Scientist: The target is the bacterial ribonuclease VapC: MIGLDTNVLVRFLVEDDPDQGRAARALFDRLTEADPGFLSREVMIETVWVLERAYRFDRAQISGALSGLLDAAELVIEAGEDIALALERYRKGGPGMADHMIRIAADRAGCDTVYTFDRKAAAQGDMTLLT

The starting binder is this minibinder: MNPHLKYFYDLVAEFKETARRFRATDDPEEKRELLRWGKKLTREIYFSFILGIEKNPDISEEEKRRAERELKEAREELKRLQ

Computed backbone of the complex, before any changes:
């Protein structure tokens, strides 16, 4: 099993660099269920941020692409069920992907609330604004 | 041809060849491997469409509709192989 970094995943998803895109695709083509690629929750969150900020894709495009990875038998995605839930919430609106993941992790731990200084996360992400 | 369309159609051509080989072989191991490749290719075709074609201002609406039909056909063909 091999780990996949954010830039490798981004080059695989986005065909804007012919050499790195070819290398990334070749690596992904070698993955199997018996010898899979690993994507951490951190890589999944960062990939959303990169596609949104650097490439200006919308939430439907981003959530569609990353949800497609969750179906791949040759990929092991850390906290895959939480990632799927976060992507669904992210597609519908609210704060960024990281904030959706924070709220989900807090729910799993039994937290009463999540405090934040981020006004958007408080208003849209079911968090409590700390003033 | 727009480079995103060329990349998309190259993937579609690879998928069609994979499906042809799947139907032509009687070897269960080869069928299983070809099905794995078909699933991988269909995901790449989908990524290519949604990230490179669907909202690309340099691609005409007619070209977008053709690409979308090819994506749908590839997905339907994959279902038939399973």
């Amino acid at each position: 099993m091999i780990g996949l970094d954010t830039n490798v995943l981004v080059r695989f998803l986005v065909e804007d660099d012919p050499d790195q895109g070819r290398a990334a695709r070749a690596l992904f083509d070698r993955l199997t269920e018996a010898d899979p690629g690993f994507l951490s929750r951190e890589v999944m969150i960062e990939t959303v941020w990169v596609l949104e900020r650097a490439y200006r894709f919308d939430r439907a495009q981003i959530s569609g692409a990353l949800s497609g990875l969750l179906d791949a038998a040759e990929l092991v995605i850390e906290a895959g069920e939480d990632i799927a839930l976060a992507l669904e919430r992210y597609r519908k609106g609210g704060p960024g992907m990281a904030d959706h993941m924070i709220r989900i992790a807090a729910d799993r731990a039994g937290c009463d609330t999540v405090y934040t200084f981020d006004r958007k996360a408080a208003a849209q992400g079911d968090m409590t604004l700390l003033t | 041809m727009n480079p995103h369309l060329k990349y998309f159609y190259d993937l579609v051509a690879e998928f069609k060849e994979t499906a042809r080989r799947f139907r032509a072989t009687d070897d269960p191991e080869e069928k299983r491997e070809l099905l794995r490749w078909g699933k991988k290719l269909t995901r790449e075709i989908y990524f290519s469409f949604i990230l490179g074609i669907e909202k690309n201002p340099d691609i005409s609406e007619e070209e977008k509709r053709r690409a979308e039909r090819e994506l749908k056909e590839a997905r339907e063909e994959l279902k038939r192989l399973q």

Colleague: All structures and binding outcomes here are computed, and none has been checked by experiment.

Scientist: What's the likely effect of E44M, in the binder's second helix?

Colleague: Likely a loss in binding. E44 rests against target F12 and R25 and forms a salt bridge with R25, though it also lies near the like-charged target D29. Methionine cannot form that bridge, which may matter here, but the variant's placement is too uncertain to tell. The starting binder remains the best design so far.

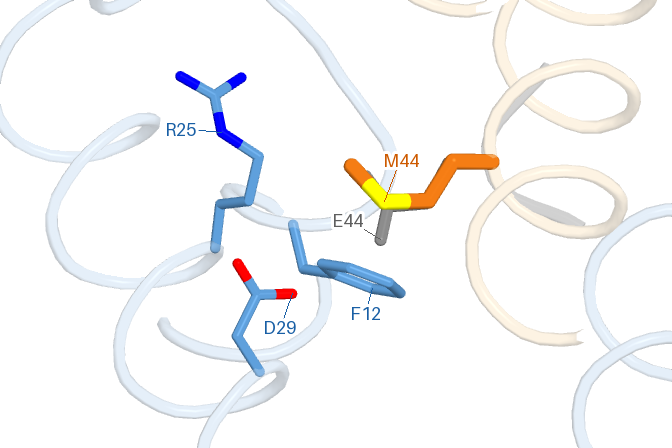
E44M near target F12, R25 and D29, with the old side chain gray, the new one orange and target residues blue. Throughout, dashed lines are the polar contacts of just the one model drawn; a bond that most other predictions lack is treated as absent in the text.

Scientist: With L41V and L51E together, would the binder hold the target more firmly?

Colleague: No, less firmly, by prediction. Both are in the second helix, where L41 only grazes target R25 and L51 nestles against target L13 and F57. A charge in that greasy patch is plausibly costly, but there is no reliable pose and the replacements can't be judged separately. Neither is kept.

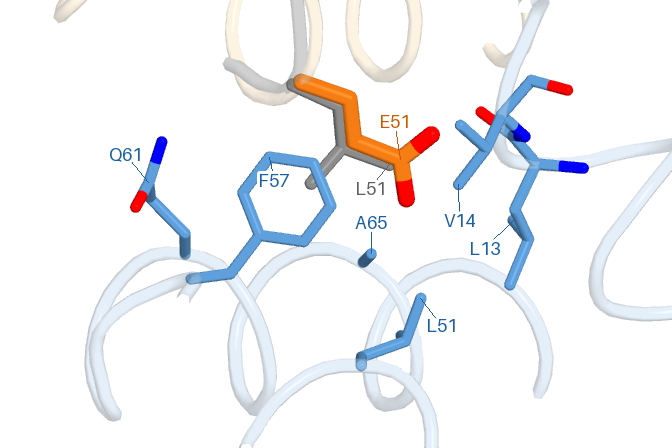
L51E, laid onto the earlier pose, near target L13, V14, F57, Q61 and A65.

Scientist: Is K40E favourable or unfavourable for binding?

Colleague: Strongly unfavourable, in the prediction. K40, in the second helix, hydrogen-bonds to the backbone of target D29 and L31 and leans on target E74. Glutamate cannot donate those bonds and would bring negative charge to an acidic area. That may be why the variant has no dependable placement. K40 stays.

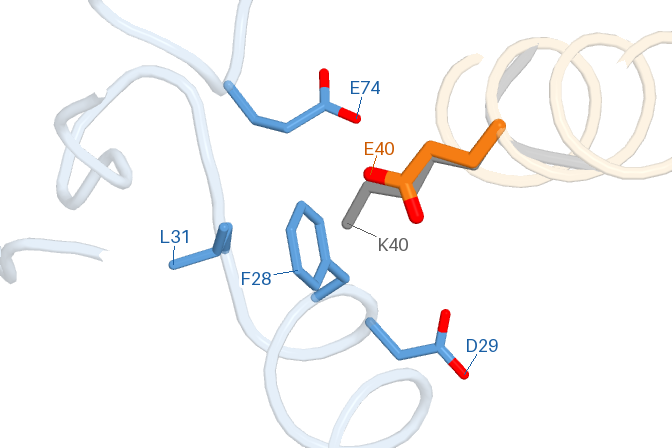
K40E, laid onto the earlier pose, near target F28, D29, L31 and E74.

Scientist: What should we expect from R43F with L51M?

Colleague: Likely a large loss in binding. R43, also in the second helix, touches target A72 and forms a salt bridge with target E74, which phenylalanine cannot do. Methionine would reshape the binder's contact with target L13 and F57. The pose is uncertain and either could be responsible, so both are dropped.

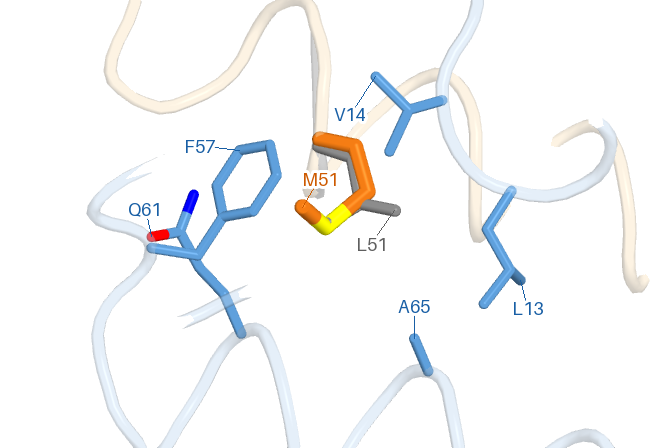
L51M, laid onto the earlier pose, near target L13, V14, F57, Q61 and A65.

Scientist: Would Y7R, in the first helix, give a firmer hold?

Colleague: Yes, the predicted hold is firmer. Tyrosine lies against target E15. Arginine keeps that contact and adds a salt bridge, so complementing this acidic loop residue probably helps. Binder K55 also gains a contact with target Q61. This becomes the best design so far.

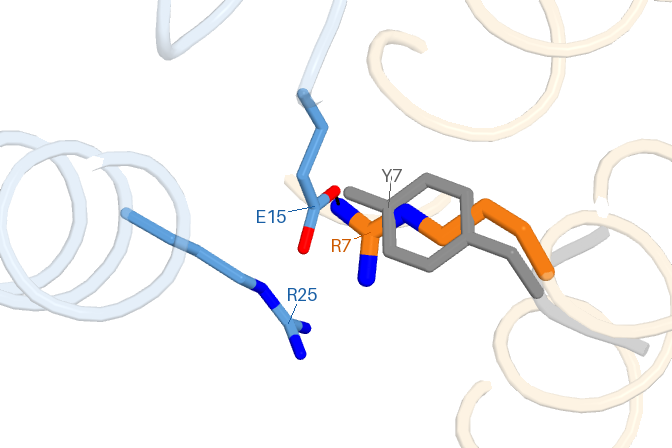
Y7R near target E15 and R25.

Scientist: Is K40W favourable or unfavourable on that background?

Colleague: Strongly unfavourable, as modelled. Lysine here bonds to the backbone of target F28, D29 and L31, while the tryptophan variant can't be placed reliably. Like glutamate, tryptophan lacks the small, positive tip that can serve several backbone oxygens at once, which may explain both losses. We keep K40.

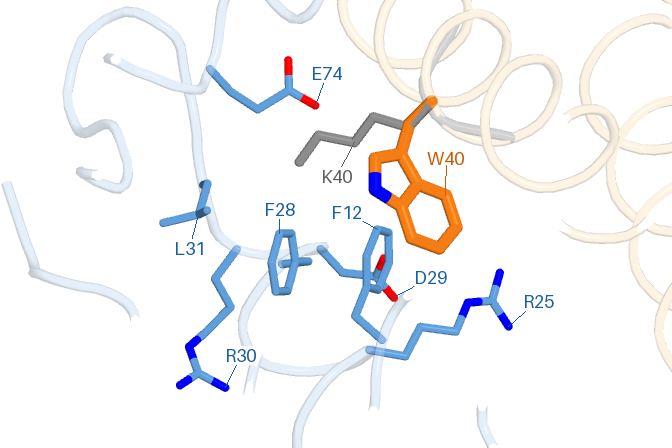
K40W, laid onto the earlier pose, near target F12, R25, F28, D29, R30, L31 and E74.

Scientist: What's the likely effect of W37R, in the second helix?

Colleague: Likely a large gain in binding. Tryptophan sits against target D29. Arginine gives up that contact and lies near target R25, a like charge, so the contacts don't explain the gain. The best design so far now carries Y7R and W37R.

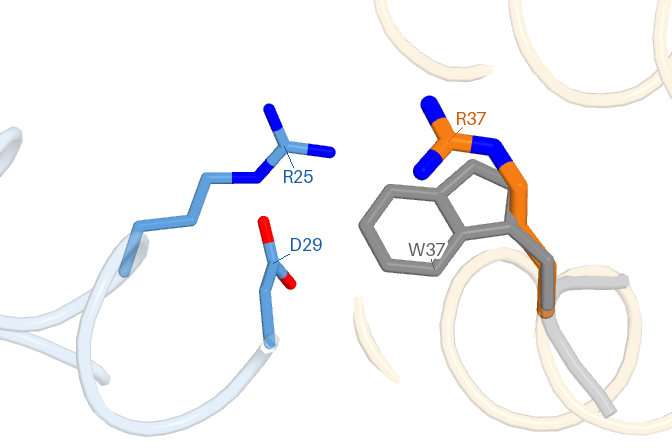
W37R near target R25 and D29.

Scientist: Would E44R with L51I hold the target more firmly?

Colleague: No, far less firmly, the prediction says. Arginine would turn the attraction between binder E44 and target R25 into repulsion. Isoleucine branches closer to the backbone than L51, which now fits against target L13, F57, Q61 and A65. Without a trustworthy pose, the blame can't be divided, and neither is carried forward.

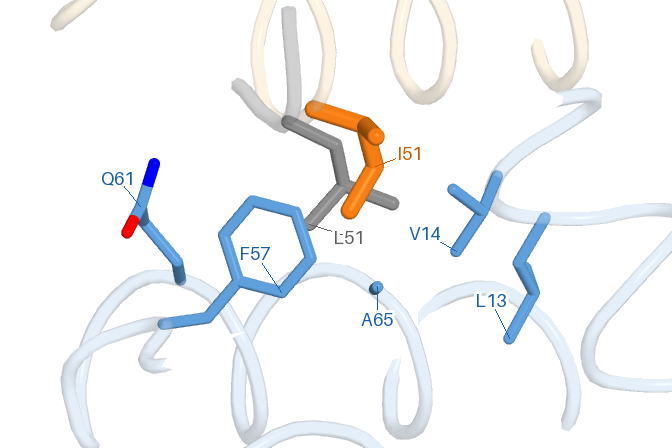
L51I near target L13, V14, F57, Q61 and A65.

Scientist: How does E14P rate for binding?

Colleague: Unfavourable, as computed. Binder E14, in the first helix, forms a salt bridge with target R25. Proline makes no lasting contact and may also strain the helix. Binder R7 gains a hydrogen bond to the backbone of target F12, apparently too little to compensate. E14 stays.

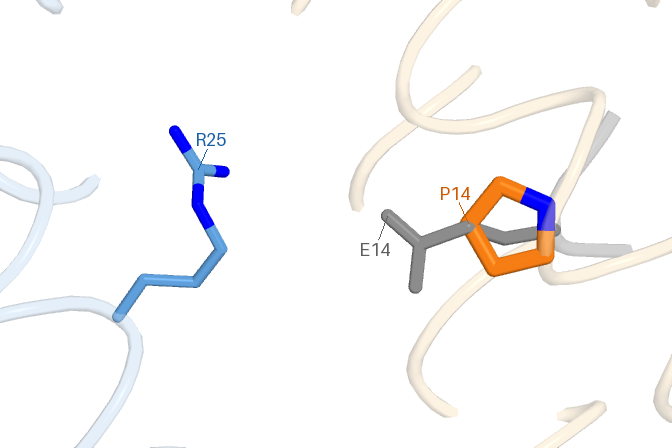
E14P near target R25.

Scientist: What is R43K likely to do?

Colleague: It likely causes a large loss in binding. Lysine still touches target A72, but the salt bridge with target E74 disappears. Positive charge alone seems insufficient, and arginine's longer reach and broad tip probably make the pairing possible. R43 is retained.

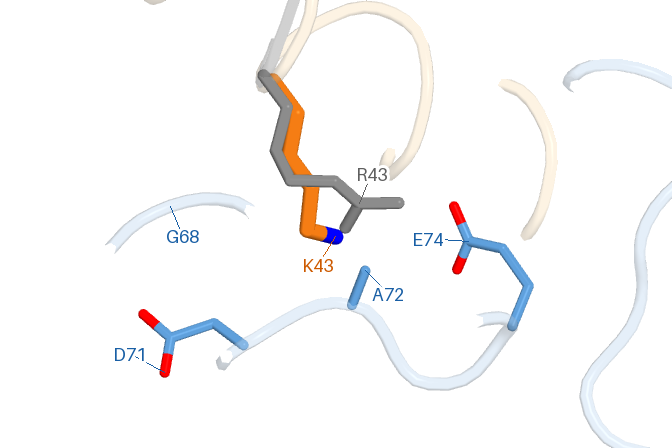
R43K near target G68, D71, A72 and E74.

Scientist: With L11D, in the first helix, would the hold be firmer?

Colleague: No, it's predicted to be about as firm as before. Both side chains only brush target R25. Elsewhere, binder H4 gains contacts with target V14 and E15, and binder R7 bonds to the backbone of target F12. Meanwhile binder E14 loses its bridge to target R25, and binder E44 and K55 stop nestling against target R25 and D58, respectively. These shifts may cancel out. The best design so far is unchanged.

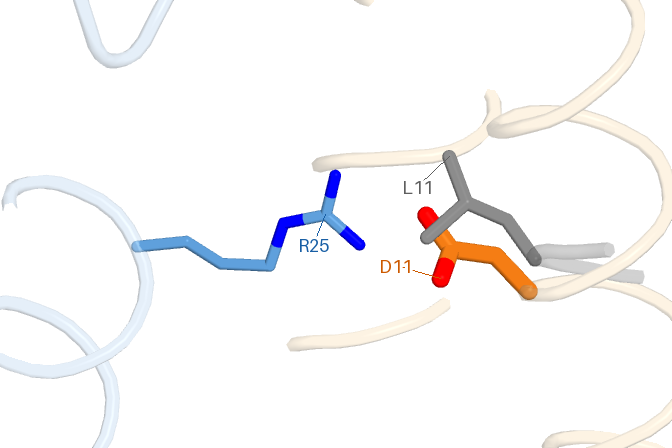
L11D near target R25.

Scientist: Is L41E favourable or unfavourable?

Colleague: Unfavourable, by prediction. Leucine makes only glancing contact with target R25, and glutamate makes no consistent contact at all, despite its opposite charge. So small a change at the interface doesn't readily explain the loss. L41 stays.

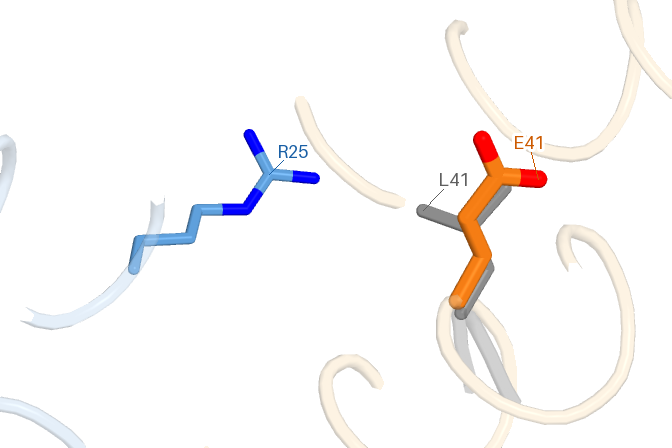
L41E near target R25.

Scientist: What's the likely effect of L11M?

Colleague: Likely a loss in binding. The faint contact with target R25 goes, as does binder E14's salt bridge to it. L11D also loses that bridge, but gains other contacts that methionine doesn't, which could account for the difference. We keep leucine.

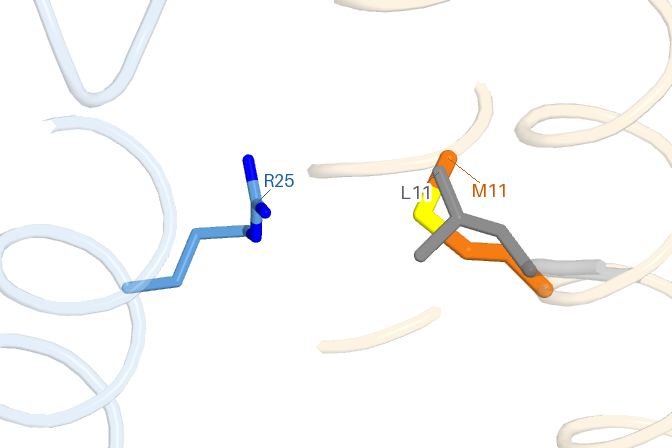
L11M near target R25.

Scientist: Would the binder grip more firmly with E44D?

Colleague: No, much less firmly, as modelled. Aspartate still touches target F12, but loses both the packing and the salt bridge with target R25. Being one carbon shorter, it seems to keep the drawback of a negative charge near target D29 without the benefit of reaching R25. It isn't kept.

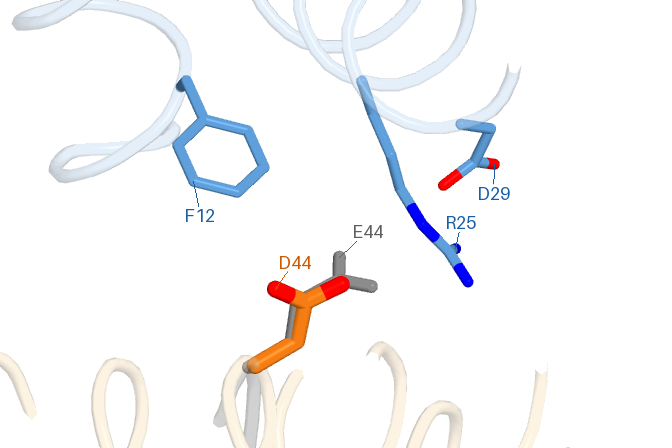
E44D near target F12, R25 and D29.

Scientist: Are N2H and E44M together favourable or unfavourable?

Colleague: Favourable, in the prediction. Binder position 2, in a loop, has no stable target contact before or after. M44 lies against target F12 and R25, giving up the salt bridge but removing the like charge beside target D29. Binder R7 also no longer sits close to target R25. Less repulsion with preserved packing may explain the gain.

Yet E44M alone is a predicted loss in the first round. The binder now also has R7, R37 and H2, so context appears to matter, and neither new replacement can take sole credit. Both join the best design so far.

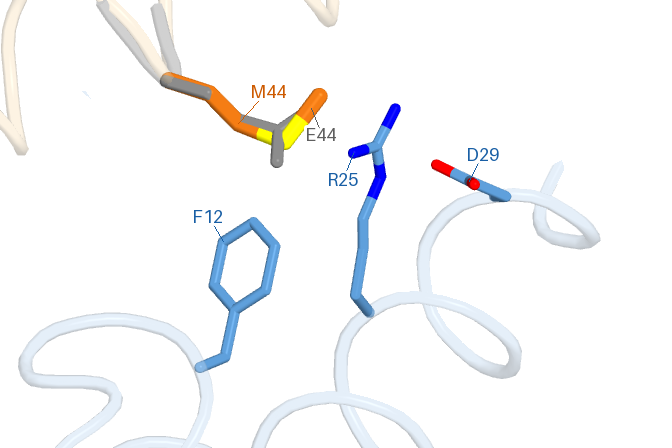
E44M near target F12, R25 and D29.

Scientist: What should we expect from R21K with D58E on the binder?

Colleague: Likely no real change. Position 21 is in the first helix and position 58 in a loop, and neither engages the target consistently before or after. Both replacements preserve charge, so a neutral result is unsurprising. Neither is adopted.

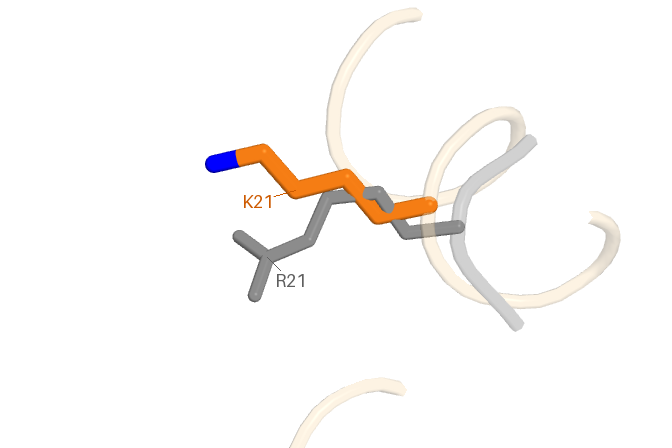
R21K, with no target residue close enough to draw.

Scientist: Would K72E, in the third helix, make the hold firmer?

Colleague: No, the computed hold is about the same. Neither lysine nor glutamate makes lasting contact with the target, which is probably why reversing the charge matters so little. K72 stays.

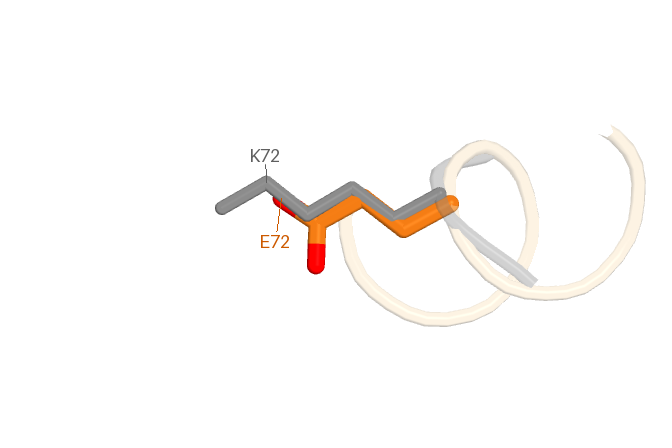
K72E, with no target residue close enough to draw.

Scientist: Which design is best overall?

Colleague: The one with N2H, Y7R, W37R and E44M, which has a confidently modelled interface and is predicted to bind far better than the start: MHPHLKRFYDLVAEFKETARRFRATDDPEEKRELLRRGKKLTRMIYFSFILGIEKNPDISEEEKRRAERELKEAREELKRLQ

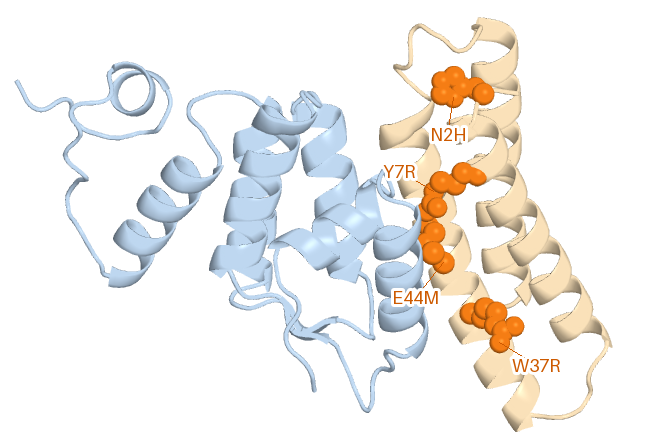
The final complex, with the target pale blue, the binder pale orange and side chains that differ from the start as orange spheres.

Scientist: So what does this target want from a binder?

Colleague: The predictions favour a helix with a hydrophobic centre and precisely placed charges around it. Binder F47 covers target F12, L13, A65, G68 and L69, flanked by binder Y46, I50 and L51. Of these four, only L51 is varied, always alongside another replacement, so their importance is inferred mainly from contacts.

The clearest preferences are lysine at binder position 40, for the backbone of target F28, D29 and L31, and arginine at 43, for target E74. Arginine is also favoured at 7, for target E15, and at 37, for unclear reasons. In the final model, binder E14 pairs with target R25, binder K55 pairs with target D58, and binder R36 bonds to the backbone of target L31.

Binder position 44 seems to need a side chain long enough to lie against both F12 and R25 on the target, with methionine favoured only in the final context. The predictions argue against aspartate at 44, glutamate or tryptophan at 40, lysine at 43, proline at 14, glutamate at 41 and methionine at 11.